# Reshaping a nanobody against a Nannocystis cupin

The surface covered by this nanobody, on a cupin domain-containing protein from Nannocystis, consisted mostly of loops: a glycine-rich turn between strands and a longer stretch dotted with prolines and charged residues. All structures and binding outcomes here were computed, and none was measured.

Target sequence: MSRTGSAILFLIAMTAGCDRAPTTKSEPTPAEVAKPEPPKSPPLPAAVTSLAQAEHRQKGGGAAQIWALARGQNAFLGKLEMAPGGKVPEHRDPTEEYIHILSGSGKFMIDGQSHEVGPGTTIYMPPGALVSFENGPEPLVAIQVFAGPEPAAKYDAWERVPASP

Starting nanobody: QVKLQESGGGLVQPGESLTLSCAVSVRISSVYILGWYRQAPGKQREMVASITGEGYTNYLDSVKGRFTVSRDNTKNTVKLQMNSLKPEDTAIYYCNAYLGRRGGYYDYWGQGTQVTVSS

Computed backbone of the complex, before any changes:
């Protein structure tokens, strides 16, 4: 059916009261300067890590798995695996979520719209989107980003999987 | 508010069986992962068995072949059949539901039911 579920997702996700047509009349304005922001925390050090070094956690004995690939100041990056036929019931996250599918397939419902997804598909979910997912008959493997990272705190309660010797 | 209520615990002899049941106050078809955990005195809580919405199961290695988790969407319950019980299975058994709410996913726990296998 539709191969561009991202376009439908984008349009639906932007139903907030700020949705208006762009104008062609523009001049740069000096009022772009916002109030000074408070001092930010120092940047985290650069890191290069392998999957084998990543913190590995699981839920339900392996029904869902996460590798924390990077925990940045403004984002979480993970590798997510979901058992075949798993369902992620309706939920909302307070920050942006990006999912890029490496293998497997399934169906997202995002703010009432259905999107079939598979390898190479990228899904963007804005803050507060109502999302559910039905995994297909194969394991799903995906890259997941939370920007900001606050929803990834849930993984801290998942069971740690020890690194192989 | 999500509530879980365990039943079926008790005192048994080695080799006997028990069935634990957990009544769940939300439709279990909306729960991502249902599970049974246990905590023996002085030990960390550990996952014993889990079942997804589509029926995929996982088990702690030491209980495989003896314990079976199942769910009944009509009765809105999850069960743990425990066969060939051993003294090492003595623990408080907790029902767990992992599901989405506003703000993300959360664990919900029952109060626990005691299982004691005499030594």
């Amino acid at each position: 059916m539709s191969r561009t579920g991202s376009a439908i997702l984008f349009l639906i996700a932007m139903t907030a009261g700020c949705d208006r047509a762009p104008t062609t009349k523009s001049e740069p304005t000096p009022a772009e300067v916002a109030k000074p922001e408070p001092p930010k925390s120092p940047p985290l050090p650069a890191a290069v890590t392998s999957l084998a070094q990543a913190e590995h956690r699981q839920k339900g004995g392996g029904a869902a798995q996460i590798w924390a690939l990077a925990r940045g100041q403004n984002a979480f990056l993970g590798k997510l695996e979901m058992a075949p036929g798993g369902k992620v019931p309706e939920h909302r996250d307070p920050t942006e979520e990006y999912i890029h599918i490496l293998s497997g397939s399934g169906k997202f419902m995002i703010d009432g719209q259905s999107h079939e997804v598979g390898p190479g598909t990228t899904i963007y979910m804005p803050p507060g989107a109502l999302v559910s997912f039905e995994n297909g008959p194969e394991p799903l493997v995906a890259i997941q980003v939370f920007a900001g990272p606050e929803p990834a705190a849930k993984y801290d309660a998942w069971e740690r999987v020890p690194a192989s010797p | 508010q999500v509530k879980l209520q365990e039943s079926g615990g008790g005192l048994v002899q080695p080799g006997e069986s028990l069935t634990l049941s957990c009544a769940v106050s939300v439709r279990i078809s909306s729960v991502y992962i249902l599970g049974w955990y246990r905590q023996a005195p002085g030990k960390q809580r550990e996952m014993v068995a889990s079942i997804t919405g589509e029926g995929y199961t996982n088990y702690l290695d030491s209980v495989k072949g003896r314990f079976t988790v199942s769910r009944d969407n009509t009765k809105n319950t999850v069960k743990l059949q425990m066969n060939s019980l051993k003294p090492e299975d003595t623990a408080i058994y907790y029902c767990n539901a992992y599901l989405g709410r506003r703000g993300g996913y959360y664990d919900y726990w029952g109060q626990g039911t005691q299982v004691t296998v005499s030594s």

Numbering is sequential along each chain and follows no antibody scheme. At the start, binder Tyr32 lay against target Lys87, Val88 and Pro89, while binder Ser50 and Asn58 hydrogen-bonded to the backbone of target Gly60. Binder Tyr98 met target Lys59 and Trp158, and binder Asp107 paired with that same lysine.

## 1. G100K/R101T/G103W

In the presence of G100K/R101T/G103W, predicted binding was greatly diminished. The original CDR3 residues had only grazed target Glu90, His91 and Arg92, and the mutant could not be placed reliably. Such faint contacts did not explain the loss, though replacing glycines may have restricted the loop's shape. The starting design was kept.

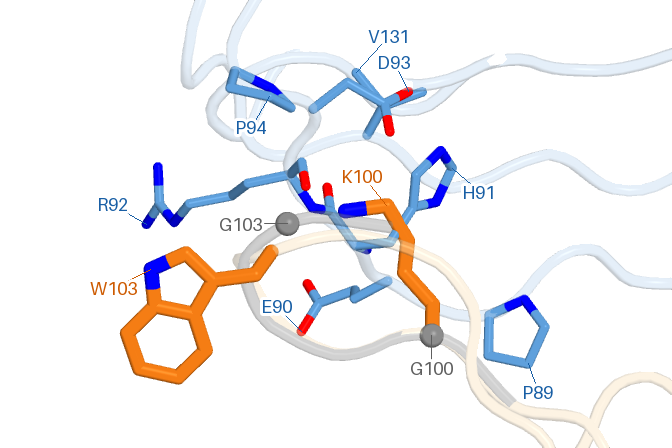
G103W and G100K near target Glu90, His91 and Arg92, with old side chains gray, new ones orange and target residues blue. Here and below, any dashes link polar atoms that lie close in one sampled model; the description keeps to bonds found in a majority of the models.

## 2. S50T/T52M/G100Y

Taken as a set, S50T/T52M/G100Y appeared to favor binding strongly in the model. In CDR2, Thr50 kept the hydrogen bond to target Gly60, and Met52 settled against target Ala63 and Gly86, where threonine had hardly reached. In CDR3, Tyr100 lay against target His91 and Arg92 and hydrogen-bonded to the latter's backbone.

The binder shifted, giving up some packing by its Ile33 and Glu54 but separating its Arg102 from the like-charged target Arg92. Better filling and less repulsion may both have helped. This mutant became the best design so far.

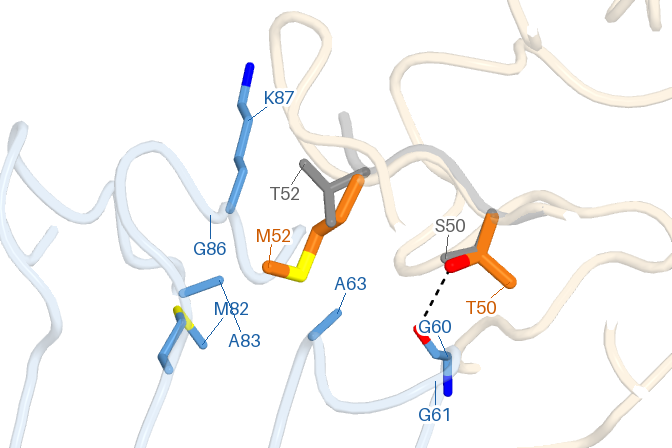
T52M and S50T beside target Gly60, Ala63 and Gly86.

## 3. G53D/R102V/Y105N

With G53D/R102V/Y105N in place, the target was predicted to be engaged far worse than by the best design so far. Binder Gly53 had skimmed target Gly85 and Lys87, Arg102 had formed a salt bridge with target Glu27, and Tyr105 had rested on target His91 and Lys154. No dependable pose emerged, perhaps because a charge pair and an aromatic face were removed together. The edits were dropped.

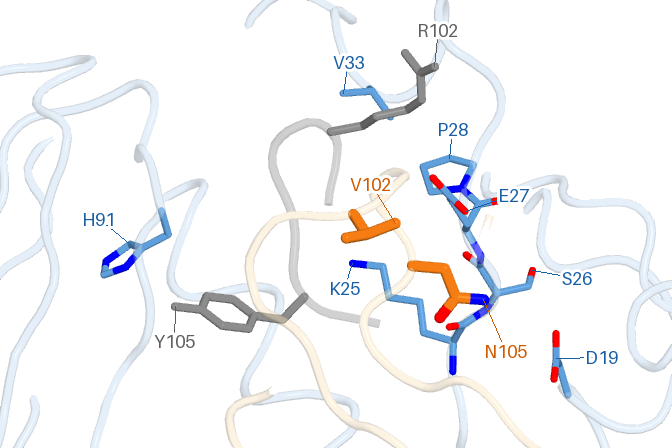
Y105N and R102V with target Glu27 and His91.

## 4. Y32W/M52I/Y98R

As far as predicted binding went, Y32W/M52I/Y98R was highly detrimental. In CDR1, Tyr32 had covered target Met82, Lys87, Val88 and Pro89, whereas Trp32 found no stable partner. The binder sat differently, with Ile52 on target Glu150 and Pro151 and Arg98 paired with Glu150. Tryptophan may have been too bulky for the old site, and arginine unwelcome beside target Lys59. The mutant was discarded.

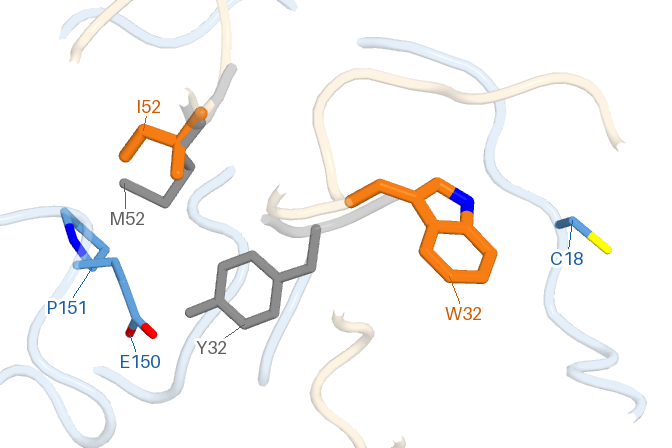
M52I and Y32W with target Cys18, Glu150 and Pro151.

## 5. Y32L/T50L/R101N

Against the best design so far, Y32L/T50L/R101N lost heavily on predicted affinity. Binder Leu32 reached target Val88 and Pro89 but no longer Met82 or Lys87. Leu50 still touched target Gly60 but had no hydroxyl for the hydrogen bond, and Asn101 gave up arginine's salt bridge to target Glu27. In the shifted pose, binder Met52 gained packing while Tyr56, Asn58 and Tyr100 lost some. Nothing was carried forward.

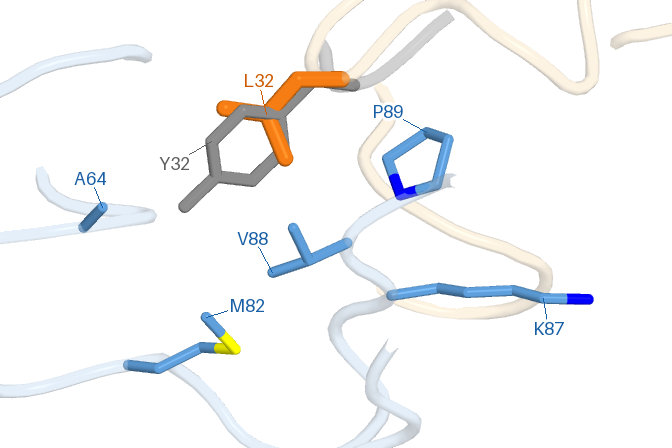
Y32L beside target Met82, Lys87, Val88 and Pro89.

## 6. Y32F/N58T/Y108K

Y32F/N58T/Y108K left the binder's modelled hold tighter. The pose shifted, yet Phe32 covered the same target residues as tyrosine, suggesting that the hydroxyl was dispensable on this largely nonpolar patch. Binder Thr58 preserved asparagine's contacts with target Gly60 and Gly61. Tyr108 had only brushed target Glu27, and Lys108 made no lasting contact. These similar contacts did not explain the gain, but the mutant became the best design so far.

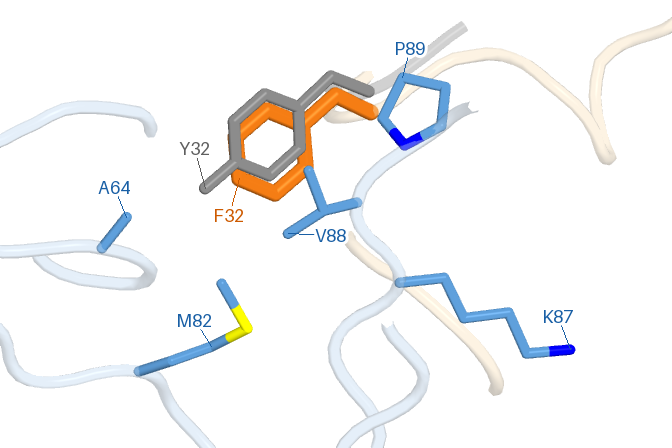
Y32F beside target Met82, Lys87, Val88 and Pro89.

## 7. F32N/G53Q/T58R

In the presence of F32N/G53Q/T58R, computed binding fell sharply. Binder Asn32 lost the ring's packing, and Gln53 found no steady partner. The binder adopted another pose, in which Arg58 paired with target Asp111 and touched Pro126, leaving the glycine turn. The new salt bridge apparently could not repay those losses, and the edits were rejected.

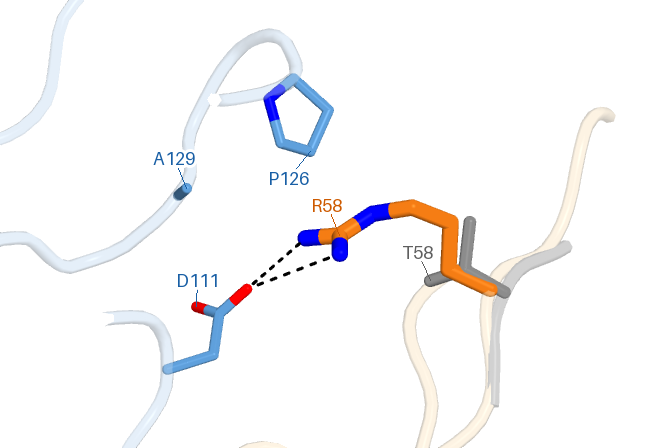
T58R with target Asp111, Pro126 and Ala129.

## 8. F32H/Y56M/Y100S

Taken together, F32H/Y56M/Y100S was predicted to disfavor binding strongly. Binder Phe32 had covered the patch around target Val88, Tyr56 had lain on target Ala63, Ala83 and Pro84, and Tyr100 had engaged target His91 and Arg92. The mutant's placement was uncertain, and it was set aside. Histidine may have been too polar for its patch, though its effect was not isolated.

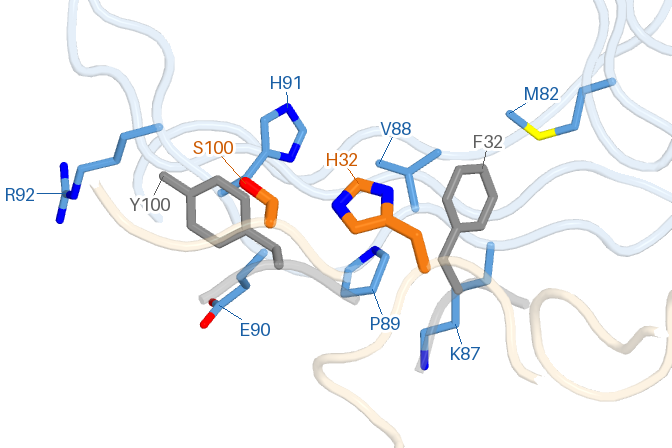
F32H and Y100S along target Met82 and Lys87 through Arg92.

## 9. F32L/T58G/Y98E

With F32L/T58G/Y98E in place, modelled engagement was far worse, and no convincing pose was found. The edits removed the binder's ring at 32, its hydroxyl facing target Gly60, and the tyrosine that touched target Lys59 and hydrogen-bonded to Trp158. Glutamate could in principle pair with lysine, but it offered no comparable flat surface. The mutant was dropped.

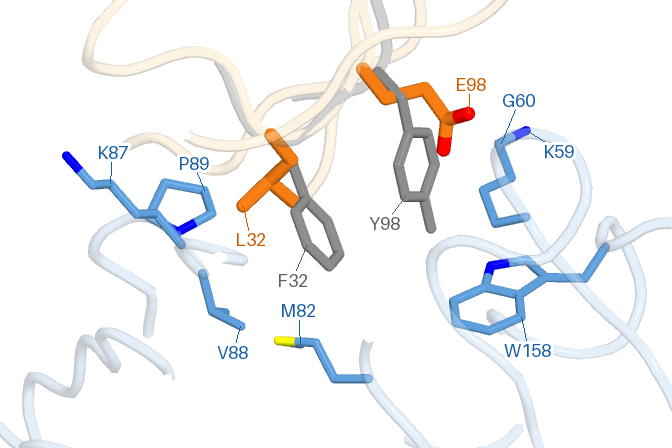
Y98E and F32L with target Lys59, Val88 and Trp158.

## 10. I33F/T58N/Y98I

For predicted binding, I33F/T58N/Y98I was severely detrimental. Binder Ile33 had nestled against target Lys59 and Gly60, and the mutant could not be positioned with confidence. Asparagine had served at 58 before, so crowding by Phe33 or the loss of Tyr98's contacts seemed the likelier cause. These edits were not kept.

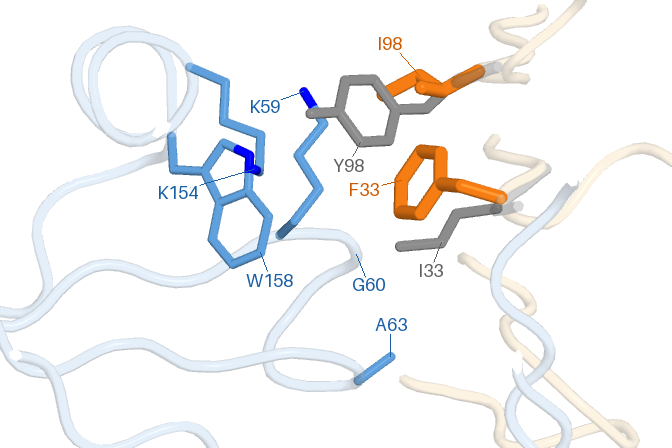
I33F and Y98I near target Lys59, Gly60 and Trp158.

## 11. F32L/Y98R/Y105T

Against the best design so far, F32L/Y98R/Y105T lost by a wide margin on computed affinity. It stripped away the binder's rings facing target Val88, Trp158 and His91, and yielded no trustworthy pose. The replacements probably could not reproduce that broad packing, and the mutant was discarded.

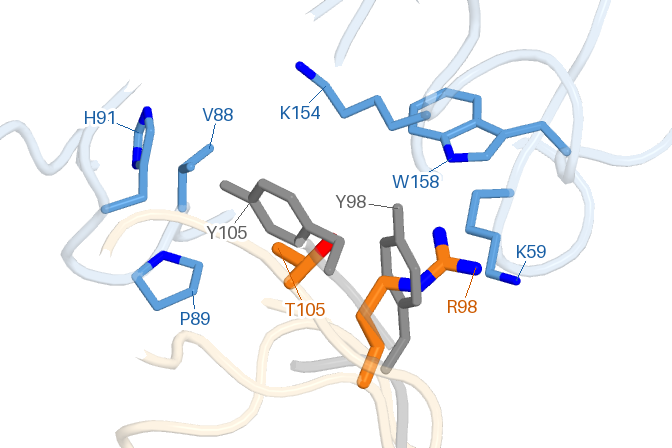
Y98R and Y105T with target Lys59, His91, Lys154 and Trp158.

## 12. I33V/E54L/Y98V

I33V/E54L/Y98V left the predicted hold much looser, with the pose unresolved. Leucine could not replace binder Glu54's salt bridge to target Lys87, and both valines shortened side chains that had met target Lys59. Val98 also lacked a hydroxyl for target Trp158. The best design so far stood.

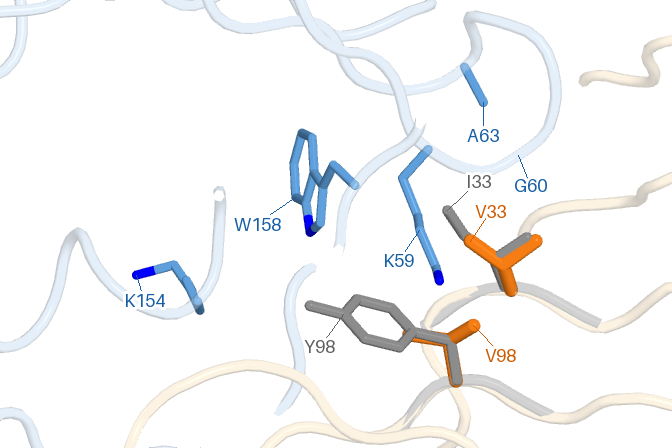
Y98V and I33V near target Lys59, Gly60 and Trp158.

## 13. T50S/Y98I/Y100Q

In the presence of T50S/Y98I/Y100Q, binding was expected to be far weaker, and no reliable complex emerged. Serine at binder position 50 had bonded to target Gly60 in the starting design. Suspicion therefore fell on losing the tyrosines that had faced target Trp158 and His91. The edits were abandoned.

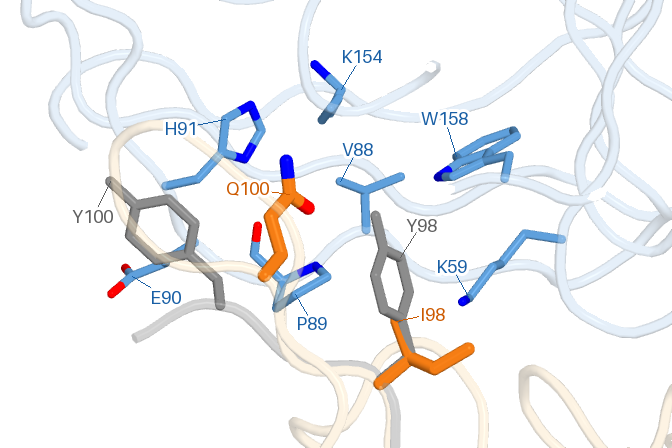
Y100Q and Y98I with target Lys59, His91 and Trp158.

## 14. Y56V/Y100S/Y105F

Taken as a group, Y56V/Y100S/Y105F appeared to favor binding in the prediction. Binder Val56 touched target Gly85 instead of Ala63, Ala83 and Pro84, and binder Met52 also lost touch with Ala83. Ser100 gave up the bond to target Arg92 and merely grazed Glu90 and His91. Phe105 stayed on target His91 and Lys154, without tyrosine's hydrogen bond.

The thinner contacts did not explain the improvement. They did suggest that Tyr100 was dispensable, and that Y100S alone was unlikely to account for mutant 8. This became the best design so far.

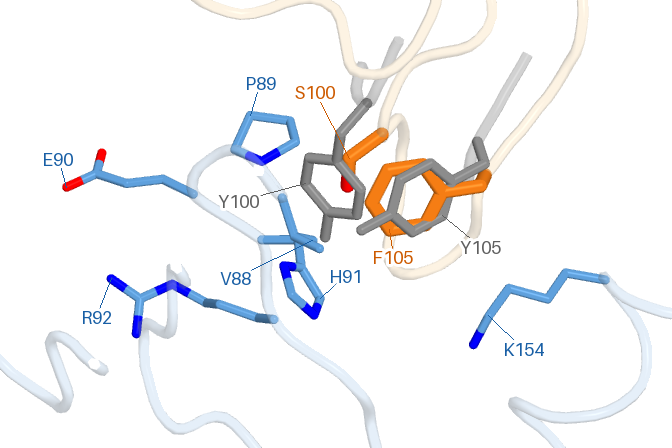
Y105F and Y100S beside target Glu90, His91, Arg92 and Lys154.

## 15. T58V/S100T/D107L

With T58V/S100T/D107L in place, the target was predicted to be engaged far less well, with no settled pose. Binder Val58 mimicked threonine's shape but lacked its hydroxyl for target Gly60, and Leu107 could not form the salt bridge to target Lys59. Ser100 had made little contact, so those polar losses were plausible causes. The mutant was rejected.

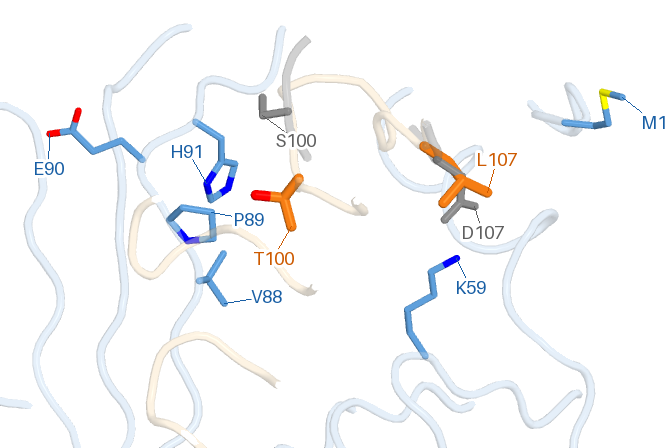
S100T and D107L with target Lys59, Glu90 and His91.

## What this target wants from a binder

The best design overall was mutant 14, carrying Y32F/S50T/T52M/Y56V/N58T/G100S/Y105F/Y108K relative to the start. Its interface was confidently modelled, and its predicted binding was far better than that of the starting design.

Final nanobody: QVKLQESGGGLVQPGESLTLSCAVSVRISSVFILGWYRQAPGKQREMVATIMGEGVTTYLDSVKGRFTVSRDNTKNTVKLQMNSLKPEDTAIYYCNAYLSRRGGFYDKWGQGTQVTVSS

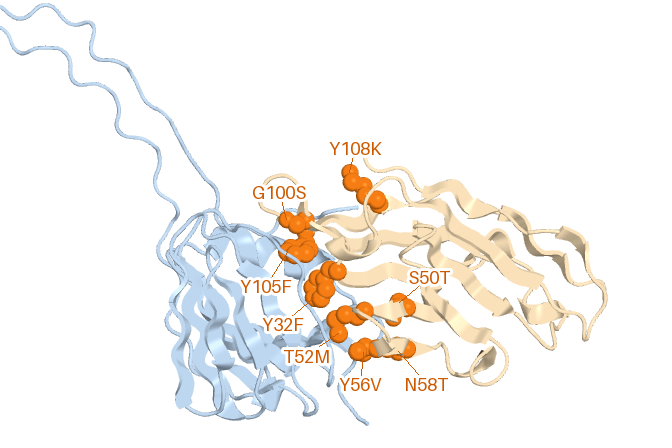
The final complex, with the target pale blue, the binder pale orange and side chains that differ from the start as orange spheres.

Because edits always came in groups, the preferences at single positions remained inferences. The predictions favored aromatic rings on the binder: phenylalanine or tyrosine at 32 over target Met82 and Lys87 through Pro89, either ring at 105 against target His91 and Lys154, and tyrosine at 98 against target Lys59 and Trp158. They also favored small hydrogen-bond donors at 50 and 58 for the backbone of target Gly60, methionine at 52 reaching target Ala63 and Gly86, and binder Ile33 and Asp107 around target Lys59. Smaller residues were acceptable at 56 and 100.

The predictions argued against replacing Tyr98, putting tryptophan, leucine, histidine or asparagine at 32, removing the ring at 105, or substituting nonpolar side chains at 50, 58 or 107.